Designing a minibinder against a Bacillales GNAT family N-acetyltransferase

The target is a GNAT family N-acetyltransferase from Bacillales.

Target sequence: MDILYRIASTNDCSEIARLSGQLGYRVEKIQVVERLNKILNLKDNVVIVAEIEGKLIGWIHAHGRYLIESPPYIEIGGLIVDSTYREQKIGKNLVEKCEEWSRISGFKEIRVRTNETRLETLIFYKKIGFENTKSQKVFKKNLILE

Starting binder sequence: MTELEEIERLLEREEKGEGVSKEEIARIAEKVYEKKGYSKEILKHYLERFDKDRIKWILESLKEILEEN

All structures and binding effects described here are computed predictions, not measurements.

The first round changes S to D at binder position 39, which leaves predicted binding about the same. The model cannot place the binder reliably with either residue in this loop, so there are no contacts to compare. The starting design remains the reference.

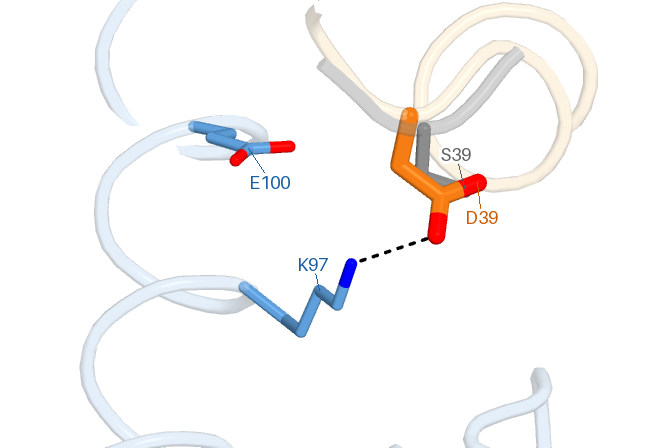
S to D at position 39 near target K97 and E100, with the old side chain in gray, the new one in orange and target residues in blue. Only one of the repeated predictions is pictured each time, with dashes for its possible hydrogen bonds; some don't hold up in repeat predictions, and the text doesn't count them.

With I to S at position 58, in helix 4, predicted binding improves. The binder now settles into a credible pose, with S58 hydrogen bonding to the backbone of target I104. A small hydroxyl side chain can probably approach this backbone in a way that the larger, nonpolar isoleucine cannot. This design becomes the reference.

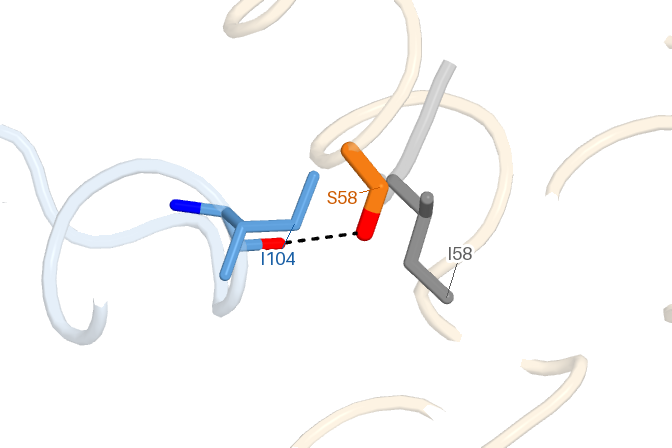
I to S at position 58, with target I104.

Relative to the reference, R to Y at loop position 54 greatly weakens the predicted association. Binder R54 forms a salt bridge with target D44, hydrogen bonds to Y66 and the S105 backbone, and rests against F107. Tyrosine lacks arginine's charge and flexible reach, and with it the model no longer finds a dependable pose. R54 stays.

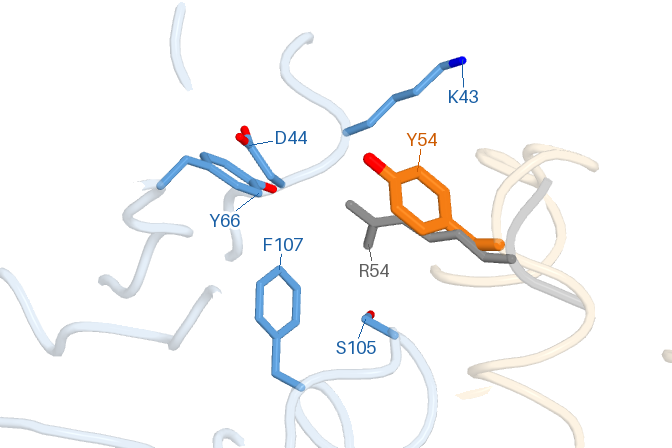
R to Y at position 54, with target K43, D44, Y66, S105 and F107.

With H to Y at position 45, in helix 3, the design ranks far above the reference as a predicted binder. Both residues touch target I7 and hydrogen bond to the N45 backbone, but tyrosine also reaches target V46 and W101. Its larger ring seems to cover this hydrophobic patch more fully. Elsewhere, binder S61 comes against target R103, and binder R54 trades its bonds to target D44 and Y66 for one to the G106 backbone. Y45 is carried forward.

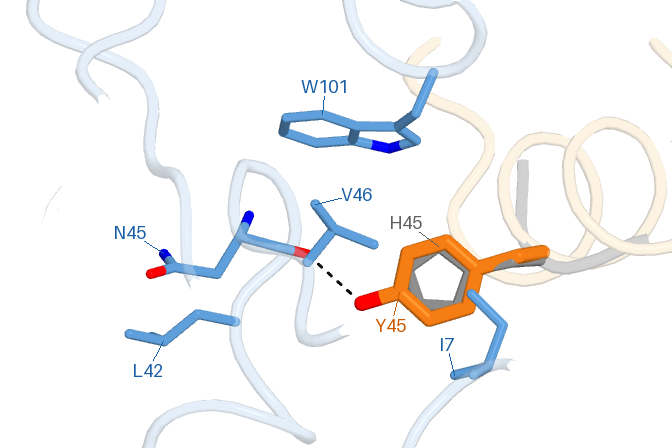
H to Y at position 45, with target I7, L42, N45, V46 and W101.

Changing S to Y at position 61, in helix 4, is expected to weaken the complex sharply. Serine sits against target R103 and hydrogen bonds to its backbone. Tyrosine touches both R103 and I104 but gives up that bond, while binder L62 loses target I104 and binder I65 loses target R103. The bulky ring may push the helix out of place, and the substitution is dropped.

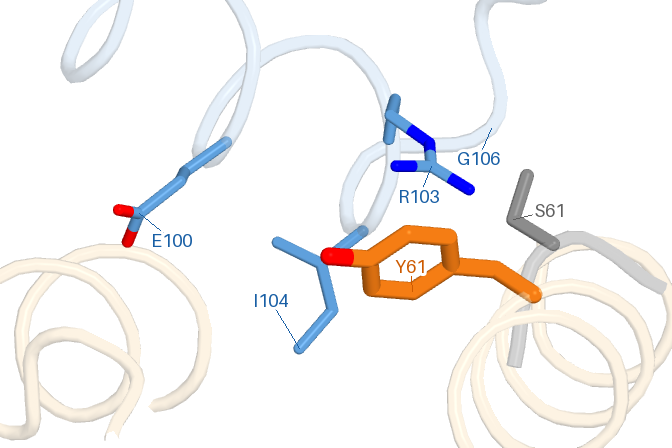
S to Y at position 61, with target E100, R103, I104 and G106.

The next round, F to H at loop position 50, makes the modelled binder much less sticky toward the target. Phenylalanine only grazes target K43 and histidine makes no lasting contact, which hardly explains so large an effect. The cause may be indirect, since binder R54 lets go of target G106 and F107, despite regaining D44, and binder S58 loses its bond to target I104. F50 stays.

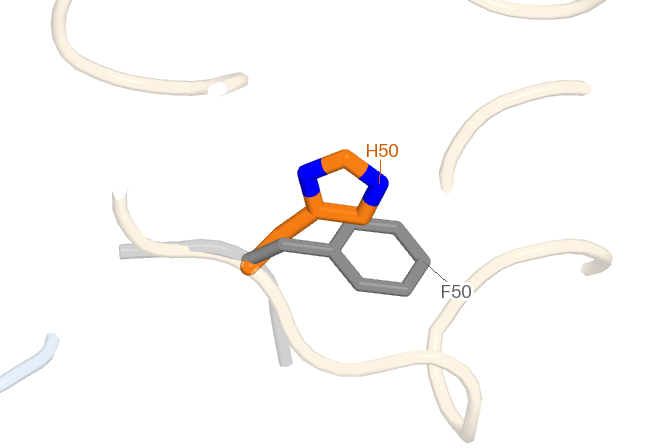
F to H at position 50, with no target residue close enough to draw.

For L to K at position 4, predicted binding is essentially unaffected. Neither side chain engages the target from this spot in helix 1, which probably explains why the added charge matters so little. The reference is unchanged.

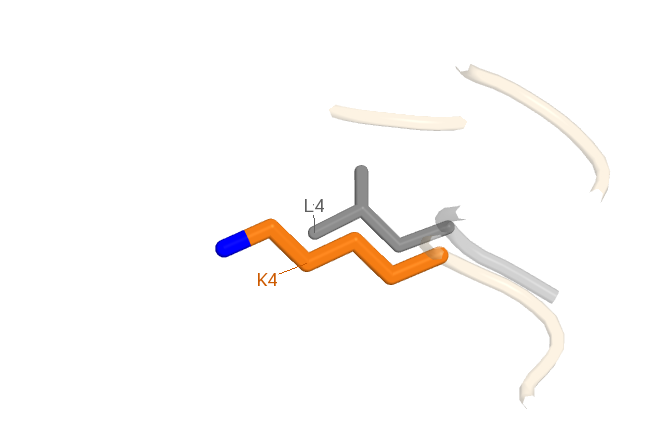
L to K at position 4, with no target residue near enough to show.

Against the reference, R to F at position 54 greatly weakens the computed association. Arginine here hydrogen bonds to the backbone of target S105 and G106 and lies against F107. Phenylalanine has no side-chain hydrogen bond donor and finds no stable contact to compensate, so R54 is kept.

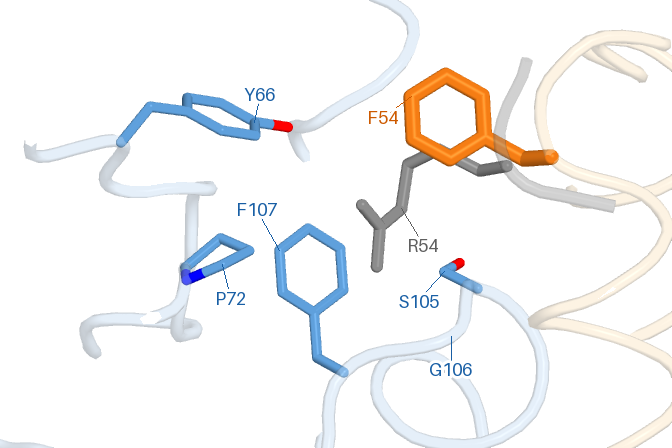
R to F at position 54, with target Y66, P72, S105, G106 and F107.

With A to V at position 29, in helix 2, the design ranks below the reference in predicted binding. Alanine brushes target I104, whereas the larger valine makes no persistent contact. Binder Y33 also loses target I104 and binder S61 loses its packing against target R103, while binder S39 and I42 gain contacts with target K97 and I48, respectively. The branched side chain may shift how the binder sits. A29 stays.

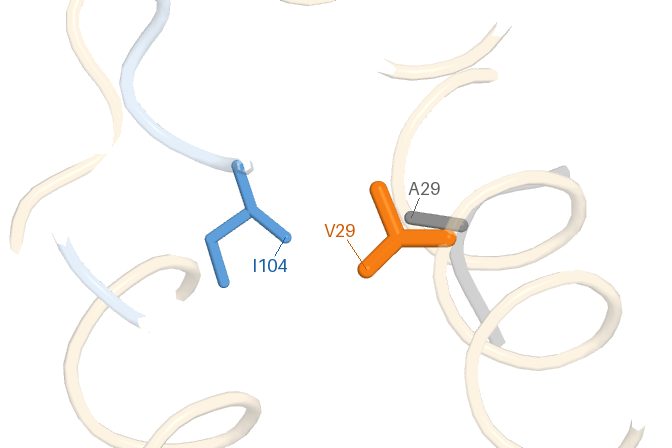
A to V at position 29, with target I104.

Substituting E to D at position 68, in the binder's tail, is expected to weaken the complex considerably. Glutamate forms a salt bridge with target R103. Aspartate has the same charge but is one carbon shorter and apparently cannot reach. Binder R54 also slips from target G106 and F107 toward D44. The substitution is discarded.

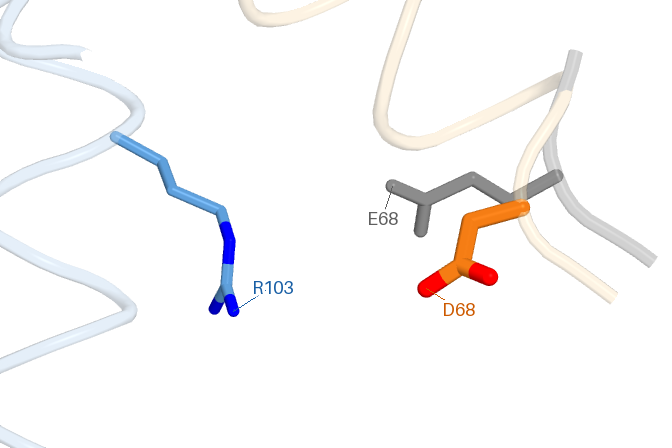
E to D at position 68, with target R103.

Tried on the current reference, R to Y at position 54 makes the modelled binder far less sticky. Arginine's contacts with target S105, G106 and F107 disappear, and tyrosine forms no lasting ones of its own. Binder W57 picks up target P72, evidently too little to make up the loss. R54 is retained.

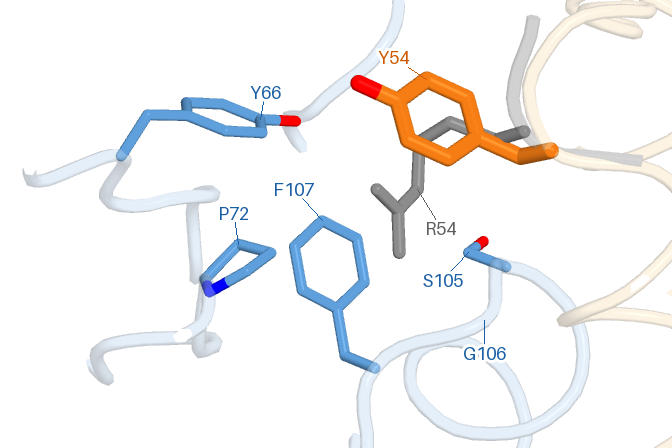
R to Y at position 54, with target Y66, P72, S105, G106 and F107.

With R to L at loop position 49, predicted binding suffers badly. Arginine hydrogen bonds to the backbone of target L40, which a leucine side chain cannot do, and the binder's placement becomes uncertain. That bond may help to anchor the loop after helix 3. R49 stays.

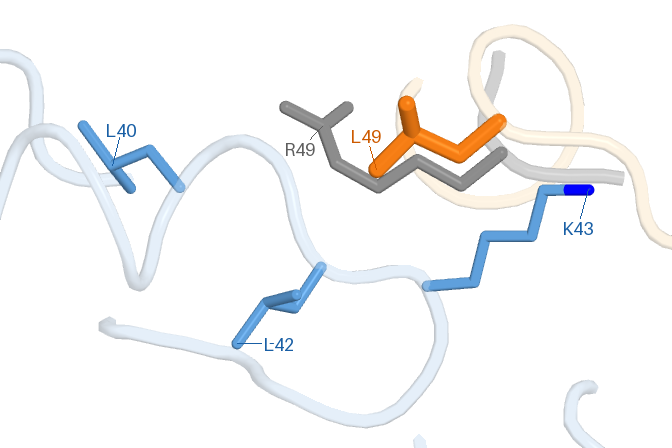
R to L at position 49, with target L40, L42 and K43.

Relative to the reference, I to F at position 25, in helix 2, strengthens the predicted association. Isoleucine has no consistent contact, while the longer phenylalanine reaches target I104, and binder L43 now meets that residue too. Enclosing this hydrophobic side chain more completely is the likely benefit. F25 joins the reference.

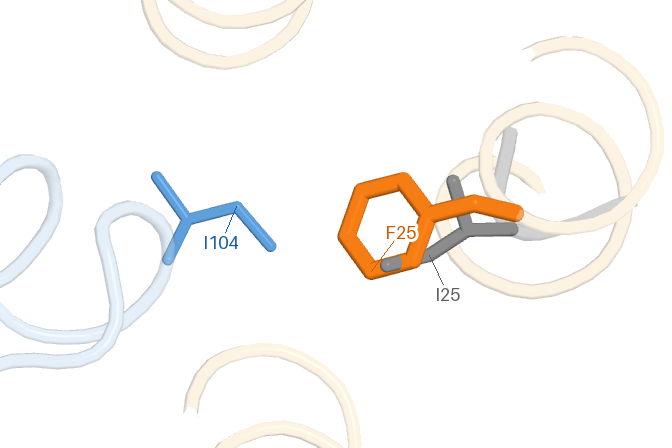
I to F at position 25, with target I104.

With Y to H at position 45, the design ranks far below the reference as a predicted binder. Histidine keeps the contact with target I7 and the bond to the N45 backbone but loses V46 and W101. This reversal supports the idea that tyrosine's value lies in the extra hydrophobic packing. Y45 stays.

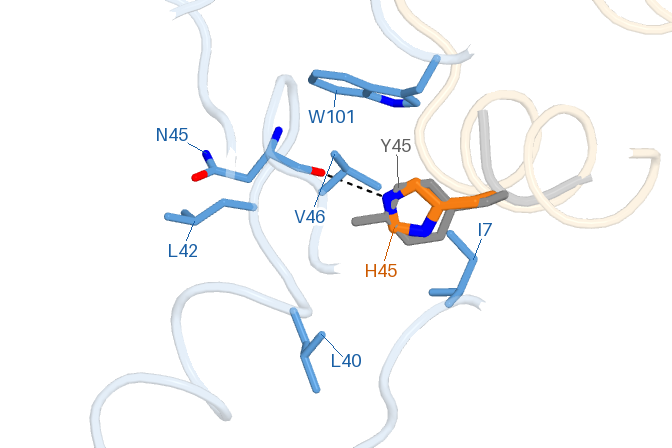
Y to H at position 45, with target I7, L40, L42, N45, V46 and W101.

Changing R to K at position 54 is expected to weaken the complex. Lysine forms a salt bridge with target D44, hydrogen bonds to Y66 and leans on Y66 and F107, but it lacks arginine's bonds to the S105 and G106 backbone. Binder E60 and E64 also lose their salt bridges with target K108, and binder L43 loses target I104. Since lysine costs less than the aromatic residues did, charge seems to do part of the job, with arginine's branched hydrogen-bonding tip supplying the rest. R54 is kept.

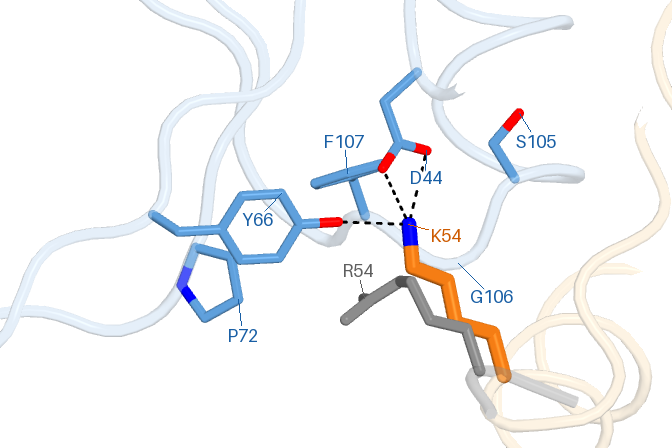
R to K at position 54, with target D44, Y66, P72, S105, G106 and F107.

The substitution W to N at position 57, in helix 4, makes the modelled binder stickier toward the target. Tryptophan merely rests on target G106, whereas asparagine keeps that contact, hydrogen bonds to the G106 backbone and also touches K108. A compact amide seems better suited to this loop backbone than a large ring. Binder R54 gives up its own bond to G106 and regains target D44 and Y66, while binder E64 and I65 lose target K108 and R103, respectively. N57 is carried forward.

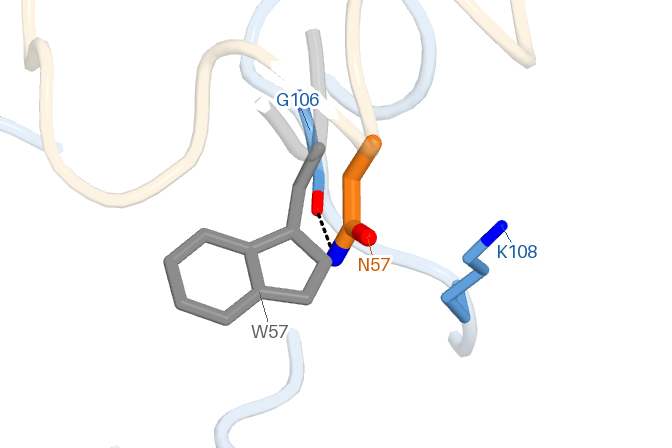
W to N at position 57, with target G106 and K108.

For S to N at position 61, predicted binding improves. Asparagine preserves serine's packing and backbone bond with target R103 and adds hydrogen bonds to the F107 backbone and to K108. Binder I65 also returns to target R103. The amide appears long enough to bridge these partners without the bulk of tyrosine. N61 is kept.

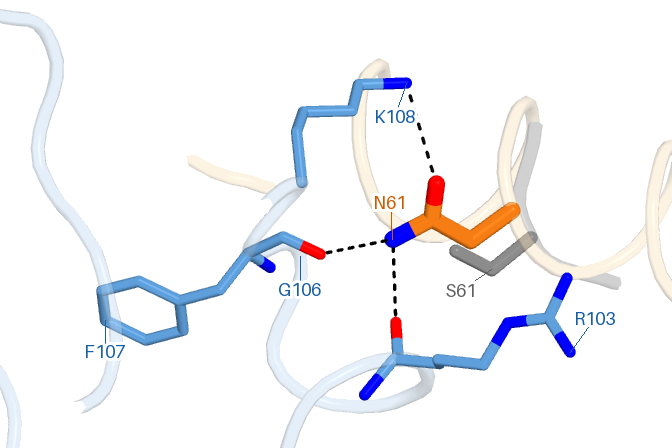
S to N at position 61, with target R103, G106, F107 and K108.

The resulting design is the best overall, carrying F25, Y45, N57, S58 and N61. It has a confidently modelled interface and is predicted to bind far better than the start.

Final binder sequence: MTELEEIERLLEREEKGEGVSKEEFARIAEKVYEKKGYSKEILKYYLERFDKDRIKNSLENLKEILEEN

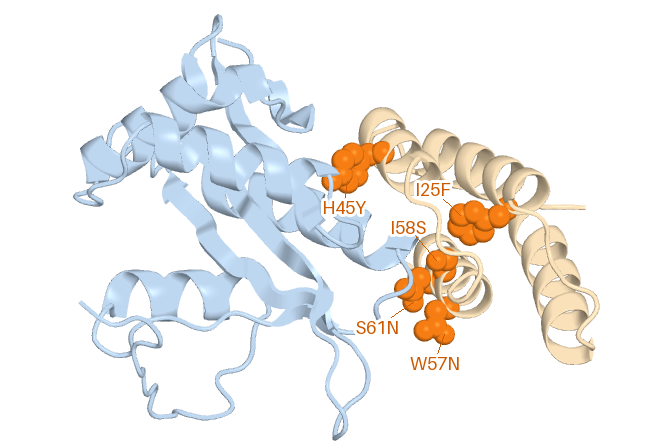
The final complex, with the target in pale blue, the binder in pale orange and side chains that differ from the start as orange spheres.

The predictions favor a binder that covers the target's hydrophobic patches and hydrogen bonds to the backbone beside them. Tyrosine at binder position 45 suits the patch of target I7, V46 and W101, which binder I42 also touches. Target I104 favors hydrophobic neighbors, supplied by binder F25, Y33, L43, Y46 and L62. Along target R103 to K108, small polar side chains do best, namely asparagine at binder positions 57 and 61 and serine at 58.

Long charged side chains complete the predicted interface: binder R54 at target D44, Y66, S105 and F107, binder R49 at the target L40 backbone, and binder E60 and E68 at target K108 and R103, respectively. The predictions argue against aromatic rings at binder positions 54, 57 and 61, lysine at 54, leucine at 49 and the shorter aspartate at 68. They also favor keeping binder A29 and F50, although neither makes much direct contact.